# An antibody Fv interface with an ArsR/SmtB family transcription factor

One arginine, on a strand of an ArsR/SmtB family metalloregulatory transcription factor, meets the starting antibody Fv in three ways: through a salt bridge, side-chain packing and hydrogen bonds to the antibody backbone. Neighboring helices and loops complete the target site. Nothing here is measured experimentally; structures and binding outcomes alike are computed.

Target sequence: MRIFDILGDPVRRRILELLGTREMSAGELVEAIRGEFGISQPAVSQHLRVLREGGLSVVRAEAQRRLYTLRAEPLAEIEAWLAGFHTKPAKASDKKLRKEAKHGKKRKKHKAALAHLPKVPKRRKSKS

Starting Fv: VH: EVQLQQSGAELVKAGASVKLSCPASGLTFTDGYIHWVKQRPEQGLEWIGRIDPLSGYTKFDPKFQGKATITADTSSNTAYLQLSSLTSEDTAVYYCAREEIFIMDYWGQGTTLTVSS VL: DIQMTQSSSSFSVSLGDRVTITCKATEDISEFLAWYQQKPGSAPRLLISGASSLQTGVPSRFSGSGSGKDYTLSITSLQTEDVATYYCQQQLNEEYTFGGGTKLEIK

Predicted starting complex, target first:
């Protein structure tokens, strides 16, 4: 499951926010999420499995308990996607422009980017 | 598919010890707990305890403290139940079960232990 | 230590009946409760988790409900394959306690 599909679910985003503040047991997560979203314990259990299999959480053993811990490394994919919007197509064109300096921009700017946004309809790309 | 293929029936003399095995396949062994459950003839289910294969830590029902030992071998994906100082009260079927995040949906077929005098 | 009580140890039932099995905890278990079906000579089968969520492959004639300390398993239109013993299990606080079981028998 791709990172954007994992984060497209508001329950999974909320679980990650909670894990960003502290480690939590499955029971603590079930109680918090069930109380906030009104979903069943098995539904929370499935979200936890998706996050673990997606590499966004790991389990740390503490004596007789399993504590869920945030793993933020896969979020780098989102950062890279957002960074793509900061690279101006015109800047890439400006580098090439040494060869053809009149291609519609002898007067323009900067951007590039990704997915701090949830699934919003298209844009002028980049895509993009 | 997930399978818990428990060892075969045991006939053991009172006072001895026995070690029952629960090899697991089709799962990631360290992703959840292995539980052991006792059922005496024509009686209900009794939770003995569980092991976390990730850490090796166990938890037991107080009734089985000192009677039961649970271990796991991550190289063979096998959990074990050892019972000591056997008596006729230990004659039962013993199940292992897999639980991940409160879902205990995979069970072994059970091992029948008979303790003779 | 949380105790689980199933008030009836057995029911004599007829095919097509609606059957309701109850389970009571000594403390609020916050719907950390599972129901299992067991037939003679076989391992238990998970039917319901989280008090009310049916496991994949369990017929829709089974349902679970309850909160706090009081929980029920219902079977509508009982079938021959539903003749079994039913156990509740609490799962709160990393403790796992079974109820005493309720056996269904066809009369």
């Amino acid at each position: 499951m791709r990172i954007f599909d994992i984060l497209g679910d508001p329950v999974r985003r909320r679980i990650l926010e909670l894990l960003g503040t502290r480690e939590m047991s499955a029971g603590e997560l079930v109680e918090a999420i069930r109380g906030e979203f009104g979903i069943s314990q098995p539904a929370v259990s499935q979200h936890l499995r998706v996050l673990r299999e997606g590499g966004l959480s790991v389990v740390r053993a503490e004596a007789q308990r399993r504590l869920y811990t945030l793993r933020a490394e896969p979020l780098a994919e989102i950062e890279a996607w957002l960074a793509g919007f900061h690279t101006k197509p015109a800047k890439a064109s400006d580098k090439k422009l040494r060869k053809e300096a009149k291609h519609g921009k002898k007067r323009k700017k900067h951007k590039a980017a990704l997915a701090h946004l949830p699934k919003v309809p298209k844009r002028r790309k980049s895509k993009s | 598919e997930v399978q818990l293929q428990q060892s075969g029936a045991e006939l053991v003399k009172a006072g001895a010890s026995v070690k029952l095995s629960c090899p697991a396949s089709g799962l990631t062994f360290t992703d959840g707990y292995i539980h052991w459950v006792k059922q005496r003839p024509e009686q209900g289910l009794e939770w003995i305890g569980r092991i976390d294969p990730l850490s090796g830590y166990t938890k037991f029902d107080p009734k089985f403290q000192g009677k039961a030992t649970i271990t796991a071998d991550t190289s063979s994906n096998t959990a074990y139940l050892q019972l000591s100082s056997l008596t006729s009260e230990d004659t039962a079927v013993y199940y292992c079960a897999r639980e991940e995040i409160f879902i205990m949906d995979y069970w072994g077929q059970g091992t029948t232990l008979t303790v003779s005098s | 230590d949380i105790q689980m009580t199933q008030s009836s140890s057995s029911f004599s039932v007829s095919l097509g009946d609606r059957v309701t099995i109850t389970c009571k905890a000594t403390e609020d278990i916050s719907e950390f409760l599972a129901w299992y079906q067991q037939k003679p000579g076989s391992a238990p089968r998970l039917l319901i988790s989280g008090a009310s969520s049916l496991q994949t492959g369990v017929p829709s004639r089974f349902s679970g409900s309850g909160s706090g300390k009081d929980y029920t398993l219902s079977i509508t239109s009982l079938q021959t394959e539903d003749v079994a013993t039913y156990y509740c299990q609490q799962q709160l606080n990393e403790e796992y306690t079974f109820g005493g079981g309720t056996k269904l028998e066809i009369k």

Binder residues are marked HC (heavy chain) or LC (light chain) and numbered sequentially along each chain. Unmarked residues belong to the target. Each mutant is built on, and compared with, the best design so far, called the baseline.

## The light-chain edge and the Arg66 site

With LC Leu92Phe, the binder is predicted to bind about as before. The CDR-L3 leucine has no stable target contact, and the larger ring only grazes target Glu31, apparently adding little buried surface. The baseline keeps leucine.

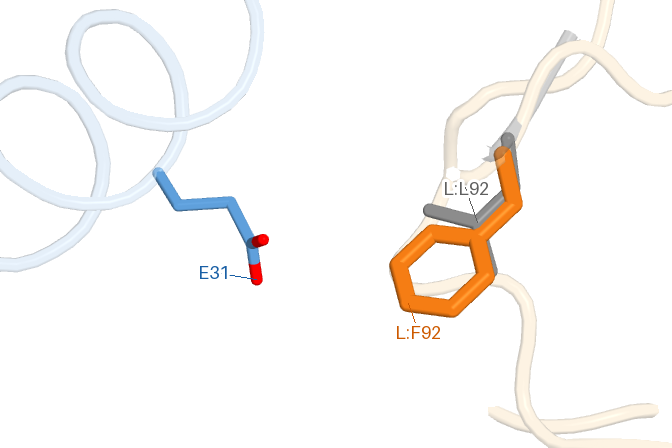
LC Leu92Phe beside target Glu31, with the old side chain gray, the new one orange and the target blue. These views use one predicted model apiece and draw its polar contacts as dashes; the text follows the consensus of the predictions, so the two can differ.

The form carrying LC Phe32Leu and LC Glu94Leu performs worse than the baseline in the model and is dropped. LC Phe32 lies against target Val30 and Glu31, whereas leucine meets Gln41 instead. LC position 94 only brushes Gln64 either way. Lost aromatic packing is a plausible cause, although the mutations are not separated.

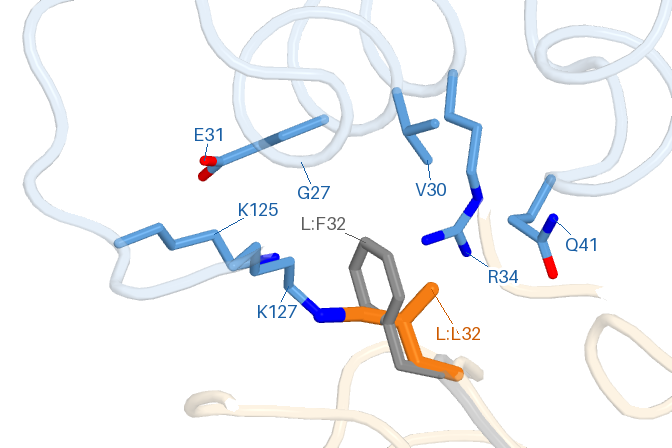
LC Phe32Leu with target Val30, Glu31, Arg34 and Gln41.

For HC Tyr33Ala, the prediction is greatly reduced binding. The CDR-H1 tyrosine rests against Arg66, and the alanine mutant cannot be reliably placed on the target. A methyl group probably cannot replace the broad aromatic face that suits arginine, so tyrosine stays.

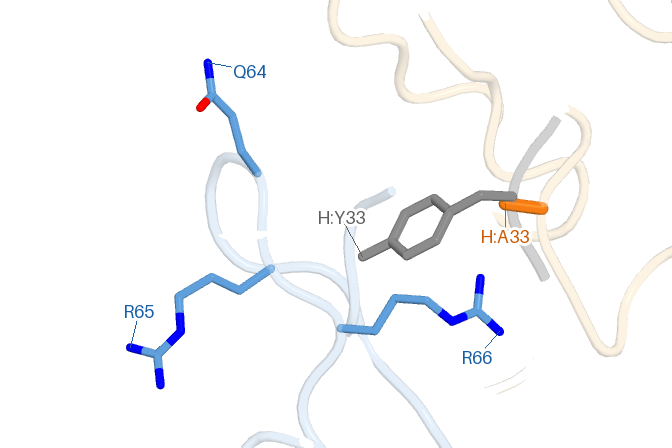
HC Tyr33Ala with target Gln64, Arg65 and Arg66.

Relative to the baseline, LC Glu31Gln with LC Leu92Tyr is predicted to favor complex formation, and both are carried forward. LC position 31 stays at the fringe of Arg34, while the new tyrosine leans on Arg123. Nearby, LC Ser30 gains hydrogen bonds to target Glu31 and Arg34. The added packing and polar contacts could both contribute.

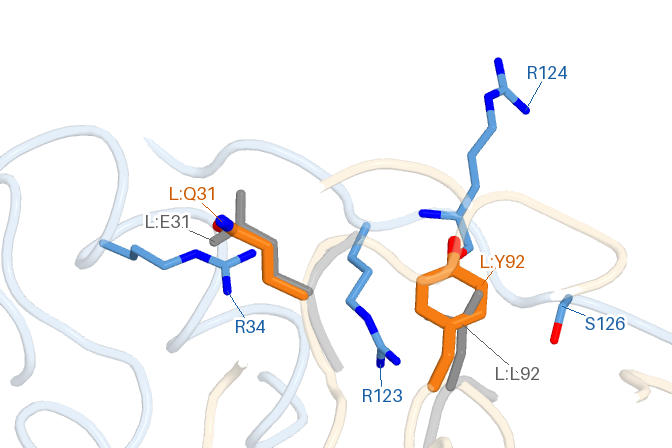
LC Leu92Tyr and LC Glu31Gln near target Arg34 and Arg123, with the old binder laid onto the new pose.

Combining HC Asp52Gly with LC Asn93His severely impairs predicted binding, and neither is kept. No dependable binding mode emerges. HC Asp52 lies against Arg66 and forms a salt bridge with it, whereas LC Asn93 has no consistent partner, making the missing carboxylate the likelier cause.

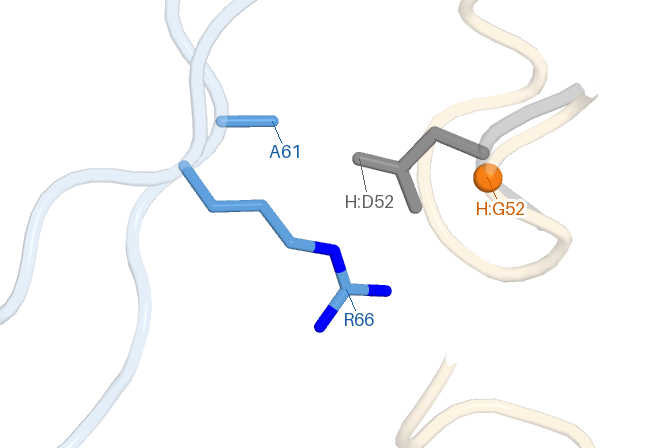
HC Asp52Gly near target Ala61 and Arg66, with the mutant laid onto the earlier design's pose.

## Around the helical arginines

With HC Glu100Asp, the binder is expected to bind more readily, and this mutant becomes the baseline. The CDR-H3 glutamate, though salt-bridged in the starting design, only skims Arg52 in the preceding baseline. Aspartate forms a salt bridge with Arg52 and adds packing and a backbone hydrogen bond to Arg49. Being one methylene shorter seems to seat the acid better against these arginines.

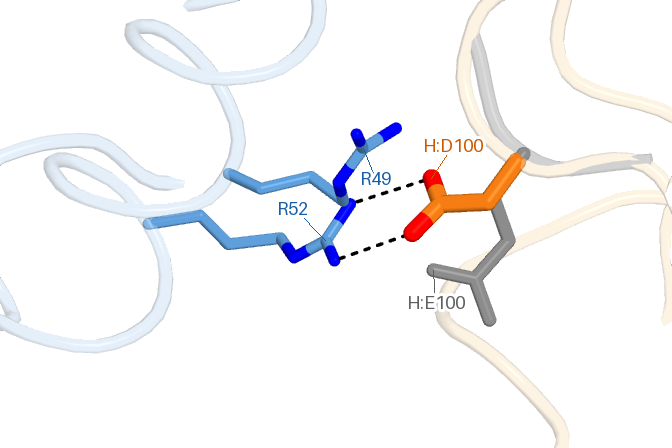
HC Glu100Asp with target Arg49 and Arg52.

The LC Gln31Glu form performs on a par with the baseline in the model, and glutamine stays. Either side chain makes only glancing contact with Arg34. This reversion suggests that LC Leu92Tyr accounts for the earlier paired gain.

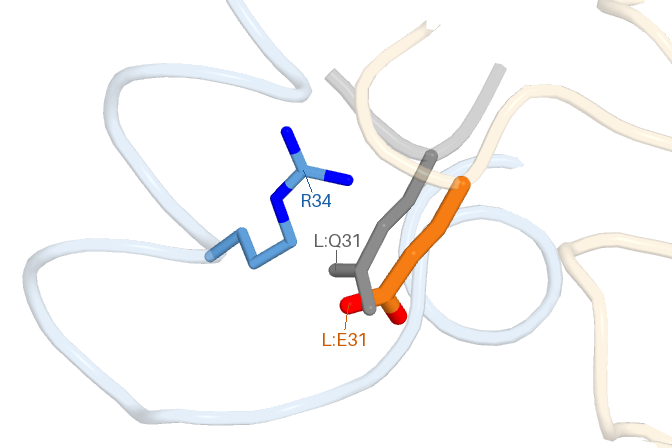
LC Gln31Glu beside target Arg34.

For HC Asp31Gln with HC Tyr33Glu, the prediction is far weaker binding, and the pair is discarded. Glutamine hydrogen-bonds to Arg52 but gives up the aspartate's salt bridge. Glutamate still lies against Arg66, without an aromatic ring. Either loss may matter, and moving a negative charge from one arginine to another does not appear to compensate.

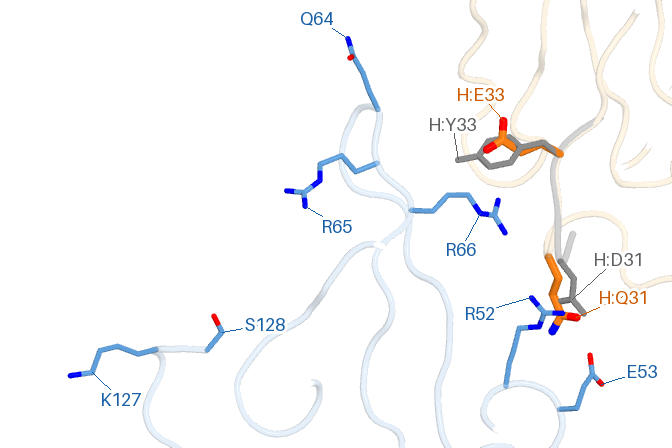
HC Asp31Gln and HC Tyr33Glu with target Arg52, Gln64 and Arg66.

Relative to the baseline, LC Ser30Asn seems to leave modelled complex formation unaffected, so serine remains. Asparagine preserves the hydrogen bonds to Arg34 but loses the one to target Glu31, which may therefore be dispensable.

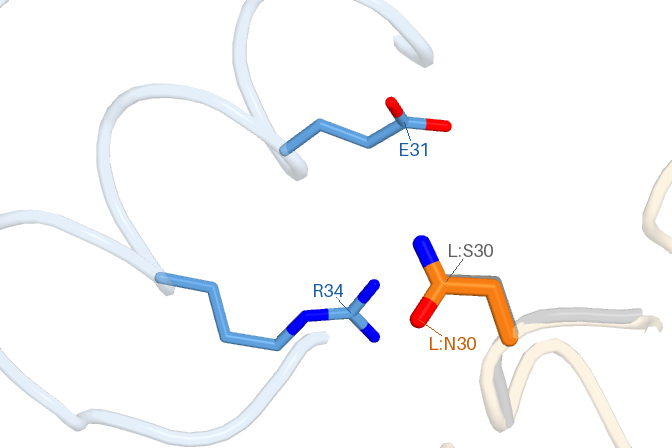
LC Ser30Asn with target Glu31 and Arg34.

## CDR-L3 and the contacts around Gln41 and Gln64

Combining LC Gln91Leu with LC Glu95Pro improves predicted binding, and both enter the baseline. LC Gln91 only grazes Gln41, and neither new residue holds a target contact, so direct interactions do not explain the gain. Elsewhere, HC Tyr33 meets Lys127, and HC Arg50 and the HC Thr58 backbone hydrogen-bond to Gln64, while LC Ser30 loses its side-chain hydrogen bonds. The pair may reshape or stiffen CDR-L3 and so adjust the adjacent heavy-chain loops.

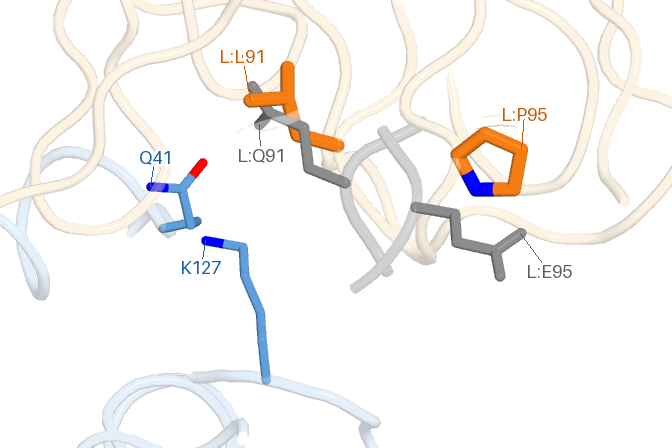
LC Gln91Leu and LC Glu95Pro with target Gln41 and Lys127.

With HC Asp52Gln and HC Phe102Val, the binder is predicted to bind far less readily, and the baseline stands. The mutant's placement is uncertain. Glutamine removes the charge paired with Arg66, and valine is probably too small to cover Ala26, Gly27, Val30 and Gln41 as phenylalanine does. Their separate effects are unknown.

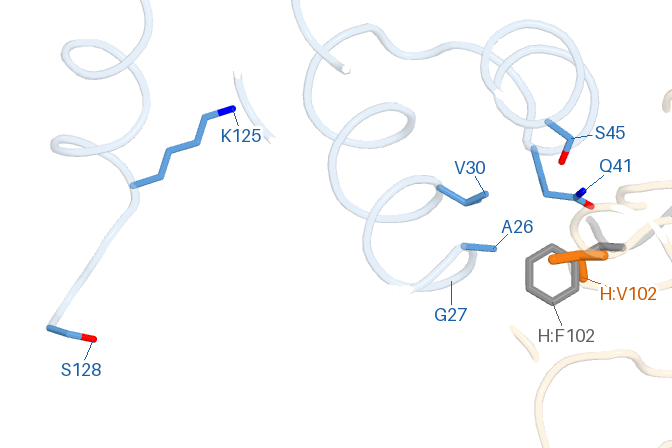
HC Phe102Val with target Ala26, Gly27, Val30 and Gln41.

The form bearing HC Tyr57Phe and LC Gly50Asp performs far worse than the baseline in the model and is set aside. Phenylalanine retains the tyrosine's packing against Ala63 and Gln64. Where glycine scarcely reaches Gln41 and Pro42, aspartate presses on both, hydrogen-bonds to the Gln41 backbone and forms a salt bridge with Arg34. Crowding or burial of charge may outweigh these contacts, though the lost tyrosine hydroxyl could also matter.

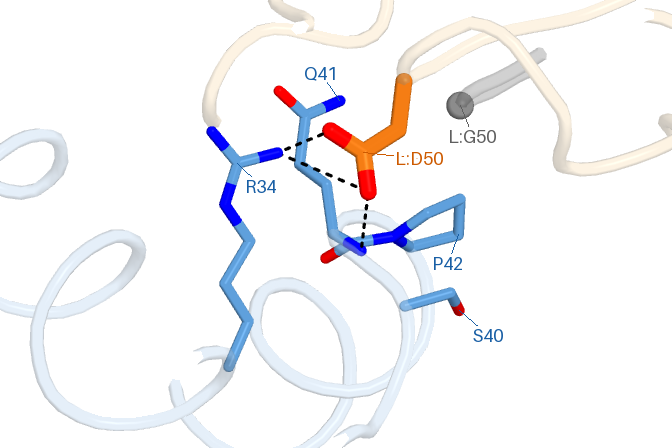
LC Gly50Asp with target Arg34, Ser40, Gln41 and Pro42.

For HC Ile103Val with LC Gly50Ala, the prediction is a large loss of binding, and neither is adopted. Valine gives up the isoleucine's contact with Pro42 and merely brushes Arg49, while alanine sits against Gln41 and Pro42. Hydrogen bonds to Gln64 and a salt bridge to Lys127 also disappear. Both replacements of LC Gly50 are consistent with limited room here, but neither is tested alone.

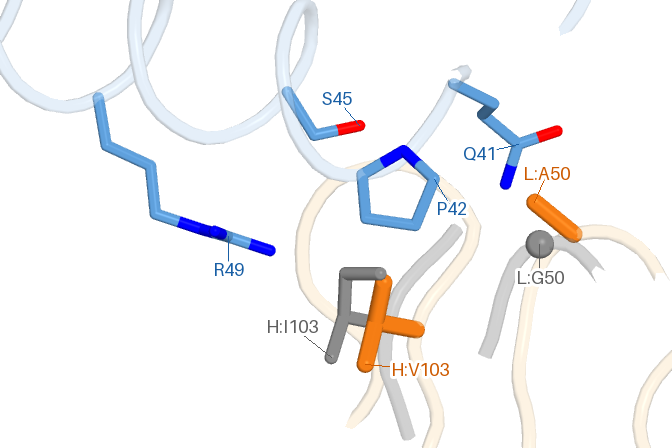
HC Ile103Val and LC Gly50Ala with target Gln41, Pro42 and Arg49.

## CDR-H3 between Lys127 and Leu48

Relative to the baseline, HC Glu99Tyr is predicted to strongly disfavor complex formation, so glutamate stays. Its salt bridge to Lys127 gives way to marginal tyrosine contacts with Gln41 and Pro42. The binder shifts, losing HC Tyr33 packing against Lys127, HC Asp52 packing against Arg66 and the HC Arg50 hydrogen bond to Gln64. Lost charge, added bulk or both may be responsible.

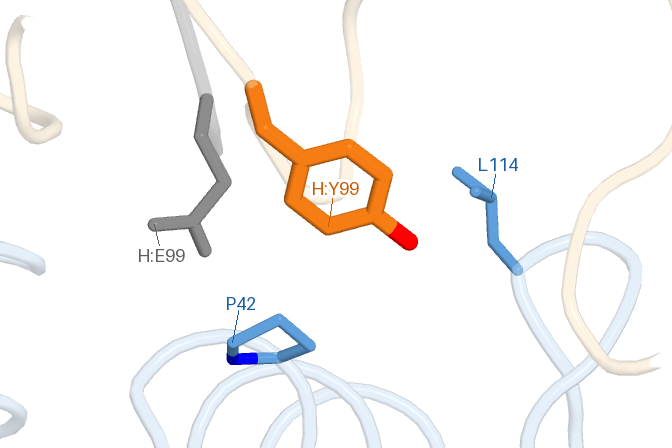
HC Glu99Tyr near target Pro42 and Leu114, with the old binder laid onto the new pose.

HC Ile101Gln sharply impairs predicted binding and is not retained. Glutamine keeps the backbone hydrogen bonds to Gln41 and Ser45 and the packing against Ser45, Leu48 and Tyr68, and even adds a hydrogen bond to Tyr68. The contacts alone do not explain the loss. Stripping water from a polar amide beside Leu48 may cost more than the new bond returns.

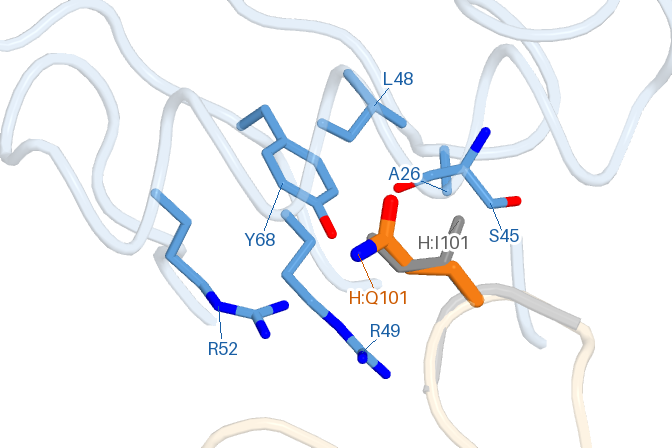
HC Ile101Gln with target Ser45, Leu48 and Tyr68.

## The whole interface

The best design combines HC Glu100Asp with LC Glu31Gln, LC Gln91Leu, LC Leu92Tyr and LC Glu95Pro. It is predicted to bind far better than the starting Fv, with a confidently modelled interface.

Final Fv: VH: EVQLQQSGAELVKAGASVKLSCPASGLTFTDGYIHWVKQRPEQGLEWIGRIDPLSGYTKFDPKFQGKATITADTSSNTAYLQLSSLTSEDTAVYYCAREDIFIMDYWGQGTTLTVSS VL: DIQMTQSSSSFSVSLGDRVTITCKATEDISQFLAWYQQKPGSAPRLLISGASSLQTGVPSRFSGSGSGKDYTLSITSLQTEDVATYYCQQLYNEPYTFGGGTKLEIK

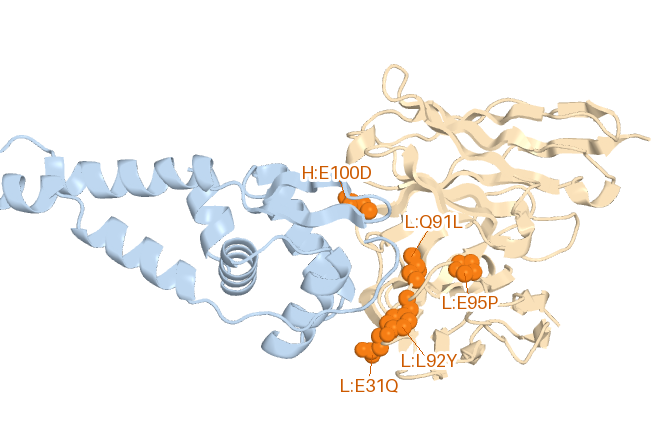
The final complex, with the target pale blue, the binder pale orange and side chains that differ from the start as orange spheres.

The predictions favor heavy-chain acids facing the target's basic residues: HC Asp31 at Arg52, HC Asp52 at Arg66, HC Glu99 at Lys127 and the short HC Asp100 at Arg49 and Arg52. They also favor aromatic or nonpolar packing, with HC Tyr33 at Arg66, HC Ile101 at Leu48, HC Phe102 and LC Phe32 at Val30, and HC Ile103 at Pro42. Single mutations support the choices at HC positions 33, 99, 100 and 101; the others rest on paired changes.

In CDR-L3, the predictions prefer LC Tyr92 and the pairing of LC Leu91 with LC Pro95, while LC positions 30 and 31 tolerate the polar exchanges tried. They argue against neutralizing the heavy-chain acids, shrinking the aromatic contacts, making HC position 101 polar and, less certainly, enlarging LC Gly50, even where a substitution adds contacts.